# Mutating a nanobody against ribosome-binding factor A

Ribosome-binding factor A helps bacteria mature their small ribosomal subunit. Our target is the version from a Candidatus Acetothermia bacterium, and our binder is a 119-residue nanobody.

Target sequence: MNPRVKARIEAEIQRELSDIIATELRDPVLKEFLPDIVGVELSANGQRATVYVFAGDEALREAVLSALARDAGFLRTELAHRMDLRRVPTLRFAWEDPLKRWPL

Starting nanobody: QVQLVESGGGLVQAGGTLKLSCAASGSVSGISSMAWYRQAPGKQRELVASIFDDGRIYYADSVKGRFTISKDNAENTLYLRMNSLKPEDTAVYYCKALVDYRGGYYDYWGQGTQVTVSS

Numbering runs sequentially along each chain, with no antibody scheme. The target's site combines loop residues Arg26, Asp27, Phe33 and Asp57 with helical residues Pro28, Val29, Lys31, Glu32, Glu58, Ala59, Leu60 and Ala63.

All structures and binding effects here come from prediction, and none has been measured. Each round mutates the baseline, the best nanobody so far.

## Round 1: Ala35Asn/Arg56Leu

Can we order Ala35Asn/Arg56Leu without losing binding? No, predicted binding drops. In CDR1, Ala35 grazes the target's Glu32, while in CDR2, Arg56 sits near the like-charged target Arg70. Leucine should remove that repulsion, yet the variant has no reliable pose to explain the loss.

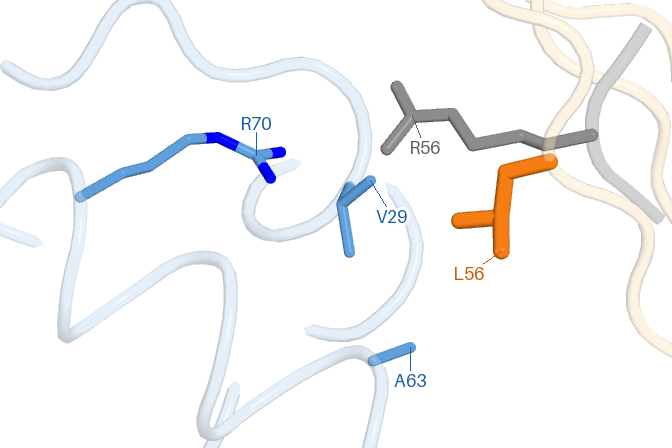
Arg56Leu near target Val29, Ala63 and Arg70, with the old side chain gray, the new one orange and target residues blue. Each close-up shows one of several predicted models, with close polar atoms joined by dashes; the text goes by what most predictions agree on, which may be fewer bonds.

## Round 2: Ser32Pro/Phe52Tyr/Tyr58Leu

How does Ser32Pro/Phe52Tyr/Tyr58Leu fare against the baseline? Far worse, by prediction. In CDR2, Phe52 rests on target Pro28, Val29, Glu32 and Phe33, and Tyr58 on target Phe33 and Ala63. An added hydroxyl or a lost ring could upset this largely greasy patch, and proline could distort CDR1. No trustworthy pose emerges.

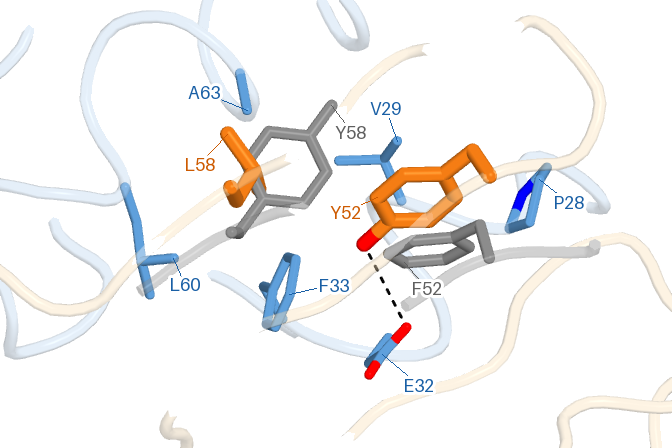
Phe52Tyr and Tyr58Leu with target Pro28, Val29, Glu32, Phe33, Leu60 and Ala63.

## Round 3: Arg56Leu/Gly104Arg

Is Arg56Leu/Gly104Arg predicted to be the better binder? No, it is much worse. Gly104 in CDR3 brushes the target's Arg26, so the pair removes one positive charge near a target arginine and adds another. With placement uncertain, neither mutation can be blamed.

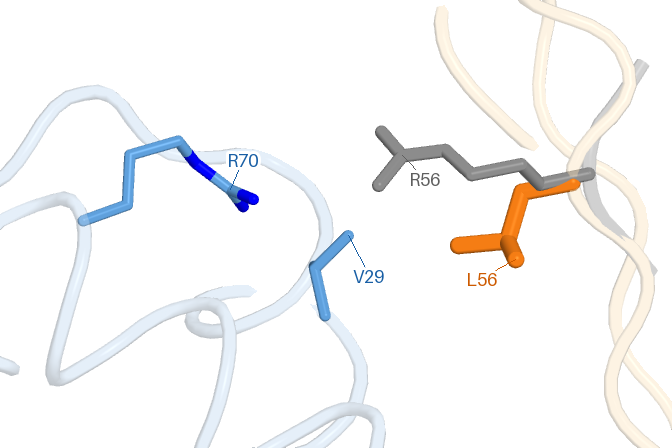
Arg56Leu, overlaid on the baseline pose, with target Val29 and Arg70.

## Round 4: Ser33Asp/Tyr59Leu/Leu98Tyr

Would Ser33Asp/Tyr59Leu/Leu98Tyr bind less well? Yes, far less well in the model, with no dependable pose. Ser33 in CDR1 hydrogen-bonds to target Glu32, which aspartate might repel. Tyrosine may also crowd the spot where CDR3's Leu98 meets target Pro28 and Lys31. CDR2's Tyr59 only skims target Ala59.

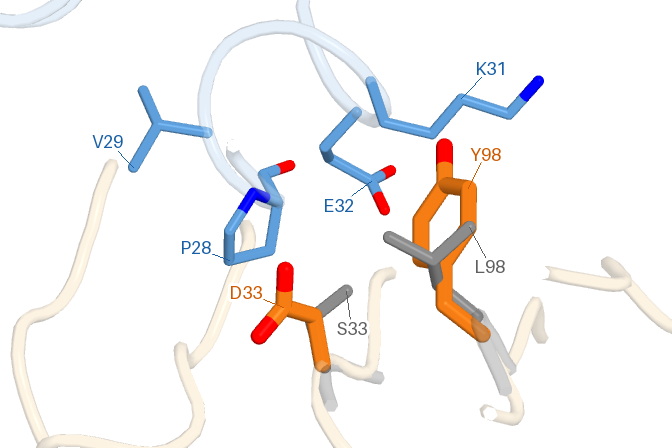
Leu98Tyr and Ser33Asp, overlaid on the baseline pose, with target Pro28, Val29, Lys31 and Glu32.

## Round 5: Phe52Leu/Arg56Thr

Is Phe52Leu/Arg56Thr a good idea? No, predicted affinity falls sharply and the pose becomes doubtful. Leucine stays hydrophobic but lacks the flat ring that spans the target from Pro28 to Phe33. That may matter, though threonine's effect at binder position 56 cannot be separated out.

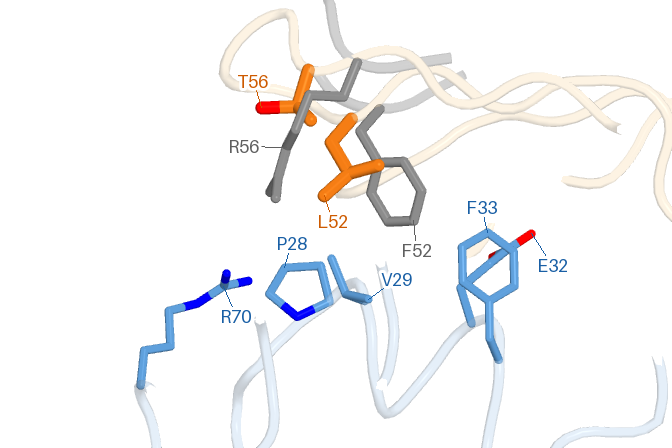
Phe52Leu and Arg56Thr with target Pro28, Val29, Glu32, Phe33 and Arg70.

## Round 6: Ser32Tyr/Gly103Asp

Would you expect Ser32Tyr/Gly103Asp to loosen the hold? Yes, the modelled hold weakens greatly, leaving no clear pose. Ser32 in CDR1 hardly reaches target Pro28, and Gly103 in CDR3 makes a backbone hydrogen bond to target Arg26. Aspartate looks complementary to arginine, but either substitution could reshape its loop.

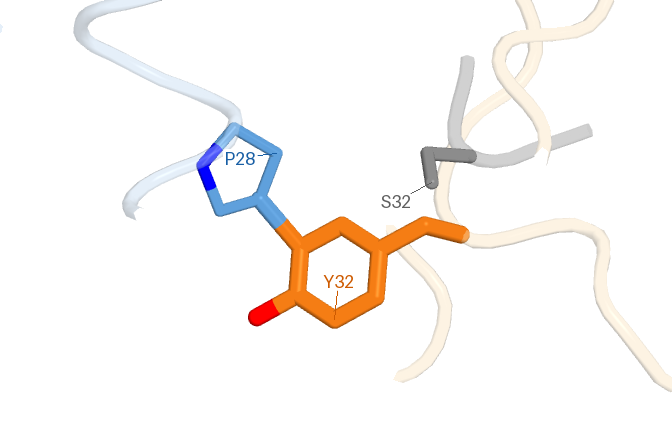
Ser32Tyr beside target Pro28.

## Round 7: Ser32Asp/Asp100Asn

Is Ser32Asp/Asp100Asn safe to order? No, binding likely drops. Asp100 in CDR3 forms a salt bridge with target Arg26, which neutral asparagine cannot reproduce, and Ser32Asp puts a charge near the nonpolar target Pro28. Without a credible pose, both remain suspects.

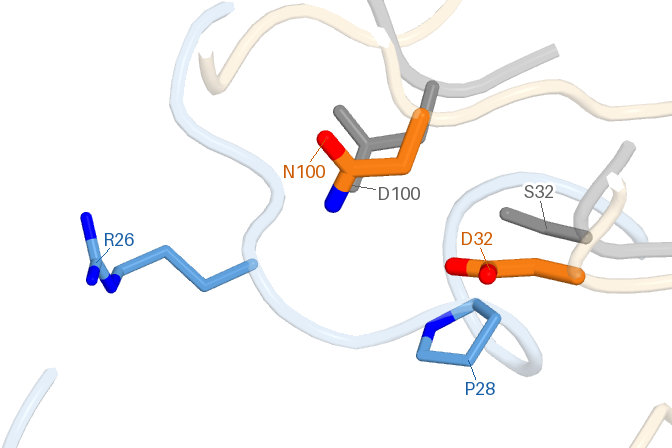
Ser32Asp and Asp100Asn with target Arg26 and Pro28.

## Round 8: Gly104Arg

How does Gly104Arg compare on its own? It is predicted to bind better and becomes the baseline. Glycine's faint touch on target Arg26 gives way to an arginine with no lasting target contact, so contacts do not explain the gain. Perhaps replacing a flexible glycine steadies CDR3.

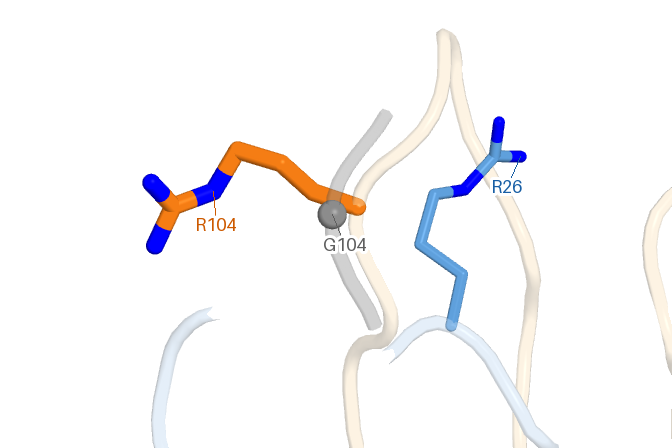
Gly104Arg near target Arg26.

## Round 9: Arg56His/Tyr58Phe

Is Arg56His/Tyr58Phe predicted to bind better? No, it does far worse and cannot be placed reliably. Histidine should ease repulsion from target Arg70, and phenylalanine keeps the ring that meets target Phe33 and Ala63. Those contacts offer no obvious reason for the drop.

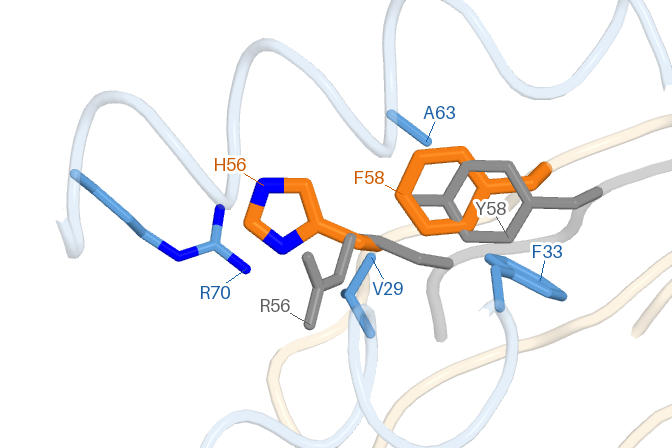
Tyr58Phe and Arg56His with target Val29, Phe33, Ala63 and Arg70.

## Round 10: Ala35Asn

Would Ala35Asn alone bind less well? No, the model puts it about level, and the baseline stays. Where alanine scarcely reaches target Glu32, asparagine lies against it and donates a hydrogen bond. The cost of stripping water from both polar groups may cancel the benefit.

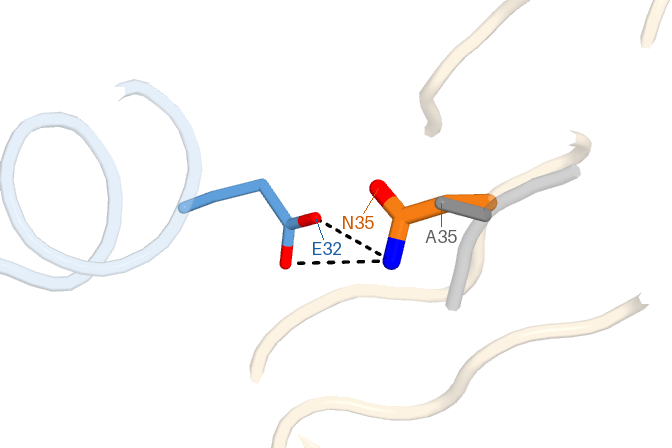
Ala35Asn beside target Glu32.

## Round 11: Gly103Tyr

Is Gly103Tyr a good idea or a bad one? Neither: predicted binding holds steady, so we keep glycine. The backbone hydrogen bond to target Arg26 survives, and the new ring leans on that arginine. This position evidently has room for bulk without gaining from it.

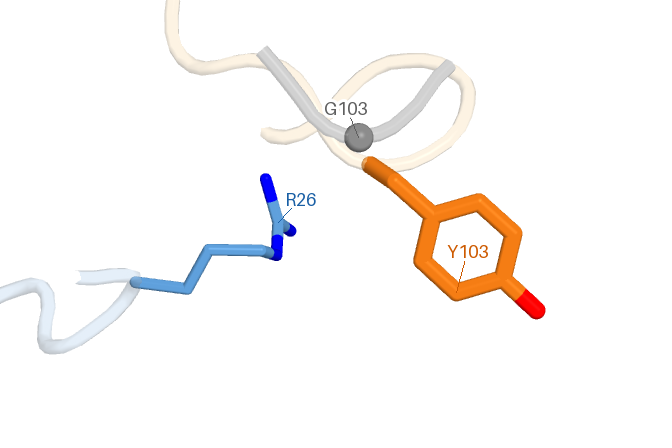
Gly103Tyr against target Arg26.

## Round 12: Ser32Gly/Gly103Ser

Should Ser32Gly/Gly103Ser loosen the grip? Yes, considerably, according to the prediction, and no firm pose remains. Since binder position 103 accepts tyrosine while still bonding to target Arg26, serine's size is an unlikely culprit. Extra CDR1 flexibility near target Pro28 is plausible but unproven.

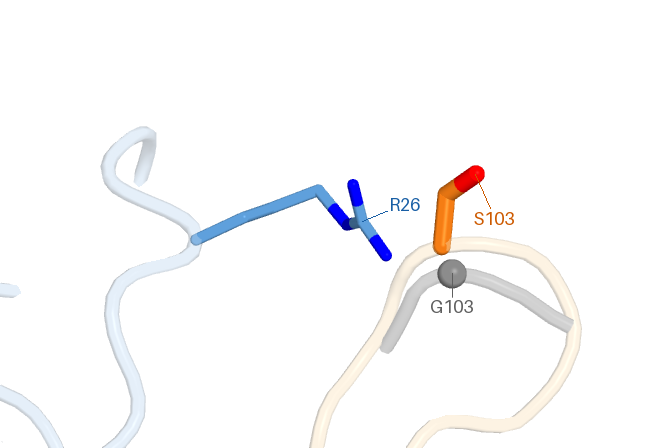
Gly103Ser near target Arg26.

## Round 13: Ser32Arg/Ser33Gly

Can we order Ser32Arg/Ser33Gly without worry? No, expected binding falls steeply. Glycine removes the hydroxyl available to bond with target Glu32, while arginine brings bulk and charge near target Pro28. The pose is too uncertain to tell which matters.

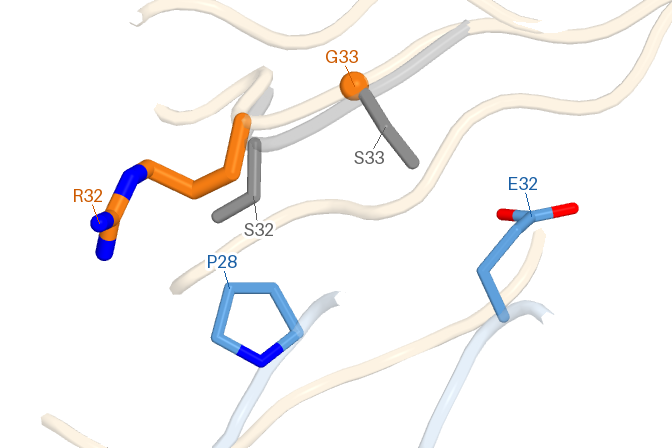
Ser32Arg and Ser33Gly, overlaid on the baseline pose, with target Pro28 and Glu32.

## Round 14: Arg56Leu/Tyr58Val

How does Arg56Leu/Tyr58Val fare? Better, by prediction, and both mutations carry forward. Leu56 ends the charge conflict with target Arg70 and lightly touches target Val29 and Ala63. Val58 keeps contact with target Phe33 but gives up Ala63.

Elsewhere, the binder's Tyr105 gains contact with target Asp27. Its Ser33 loses the hydrogen bond to target Glu32, its Leu47 leaves target Leu60, and its Ser50 leaves target Phe33.

This variant differs from round 3's only by Tyr58Val, so valine makes the difference when Leu56 and Arg104 are present. A smaller side chain may let CDR2 settle differently.

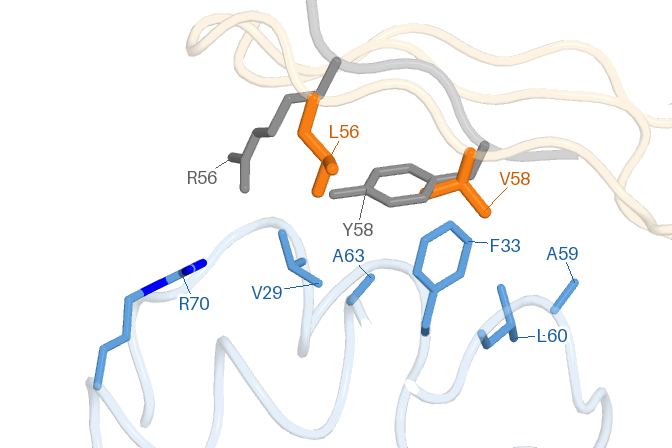
Tyr58Val and Arg56Leu with target Val29, Phe33, Ala59, Leu60, Ala63 and Arg70.

## Round 15: Ser33Asp/Leu98Phe

Does Ser33Asp/Leu98Phe come out as the better binder? No, it is predicted to be far worse, with no convincing pose. Ser33 now only grazes target Glu32, but aspartate would still bring like charges together. Phenylalanine may also fit poorly where Leu98 meets target Pro28 and Lys31.

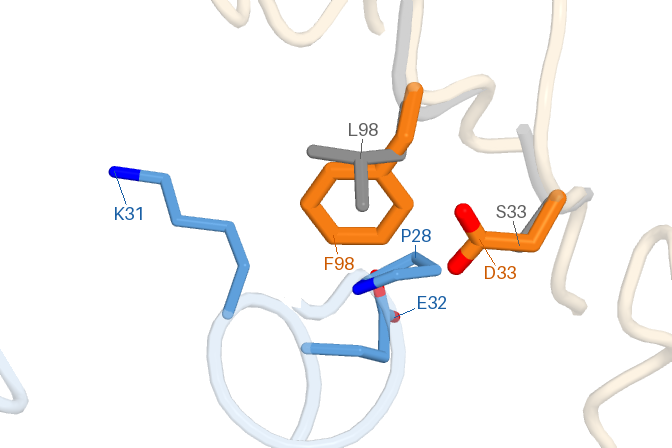
Leu98Phe and Ser33Asp, overlaid on the baseline pose, with target Pro28, Lys31 and Glu32.

## Round 16: Lys96Asn/Tyr105Ile

Would Lys96Asn/Tyr105Ile bind less well? Yes, much less well in the model, and its placement is unresolved. In CDR3, Lys96 forms a salt bridge with target Glu32, and Tyr105 covers target Arg26, Asp27, Pro28 and Lys31. Losing the charge, the broad ring or both could account for this.

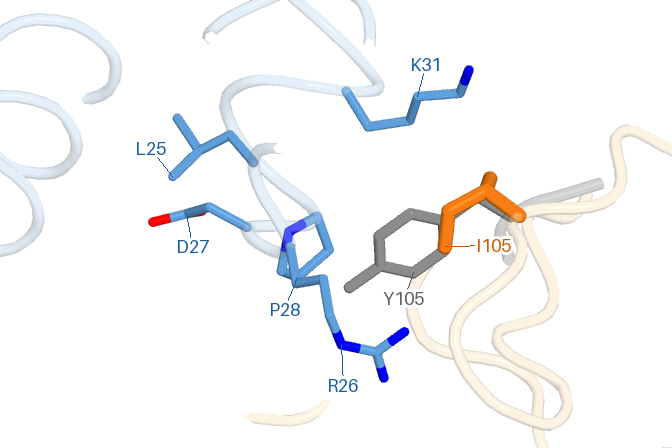
Tyr105Ile, overlaid on the baseline pose, with target Leu25, Arg26, Asp27, Pro28 and Lys31.

## Round 17: Leu98Phe

Is Leu98Phe alone a good idea? No, computed affinity drops heavily. The ring keeps target Lys31 but trades Pro28 for Glu32. The binder's Tyr37 and Phe52 lose their contacts with that glutamate, and its Leu47 shifts from target Phe33 to Leu60. Although the binder's Ser33 regains its hydrogen bond, the larger side chain seems to disrupt the fit.

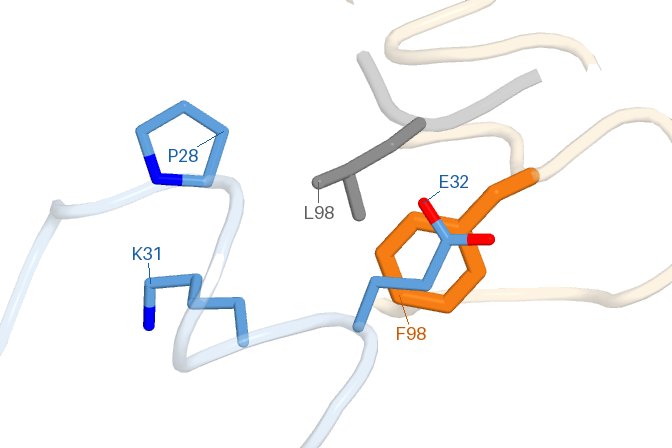
Leu98Phe with target Pro28, Lys31 and Glu32.

## Round 18: Val28Thr/Ala35Asn/Asp54Ser

Would you expect Val28Thr/Ala35Asn/Asp54Ser to loosen the hold? No, it is predicted to tighten it, and all three mutations stay. Asn35 presses against target Glu32, which alanine only brushes, and the binder's Ser33 bonds to that glutamate again. Binder positions 28 (CDR1) and 54 (CDR2) make no consistent target contact before or after. Ala35Asn was neutral on an earlier baseline, so no single mutation earns the credit.

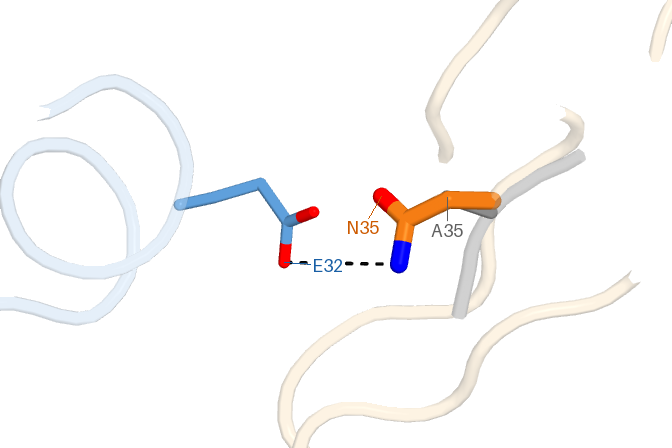
Ala35Asn against target Glu32.

## What this target wants

The best design carries Val28Thr/Ala35Asn/Asp54Ser/Arg56Leu/Tyr58Val/Gly104Arg. It is predicted to bind far better than the start, with moderate confidence in its interface.

Final nanobody: QVQLVESGGGLVQAGGTLKLSCAASGSTSGISSMNWYRQAPGKQRELVASIFDSGLIVYADSVKGRFTISKDNAENTLYLRMNSLKPEDTAVYYCKALVDYRGRYYDYWGQGTQVTVSS

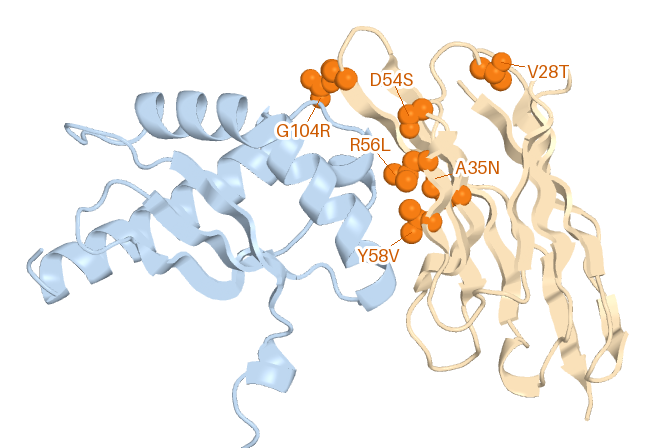
The final complex, with the target pale blue, the binder pale orange and side chains that differ from the start as orange spheres.

The predictions favor polar and positive partners around the target's Glu32: a salt bridge from Lys96, hydrogen bonds from Ser33 and framework Tyr37, and Asn35 alongside. For the target's Pro28, Val29 and Phe33, they favor a hydrophobic surface built from Phe52's ring, framework Leu47 and compact Val58. Leu56 does well only in company with that valine.

In CDR3, the favored design sets Leu98 on target Pro28 and Lys31, with aromatic Tyr105 extending to target Arg26 and Asp27. Binder position 103 bonds to target Arg26 through its backbone and accepts glycine or tyrosine, while Arg104 appears to help indirectly.

The clearest thing to avoid is phenylalanine at binder position 98. The predictions also discourage aspartate at binder position 33 and replacing the binder's Ser32, Phe52, Lys96 or Tyr105, although those changes were only tried in combination.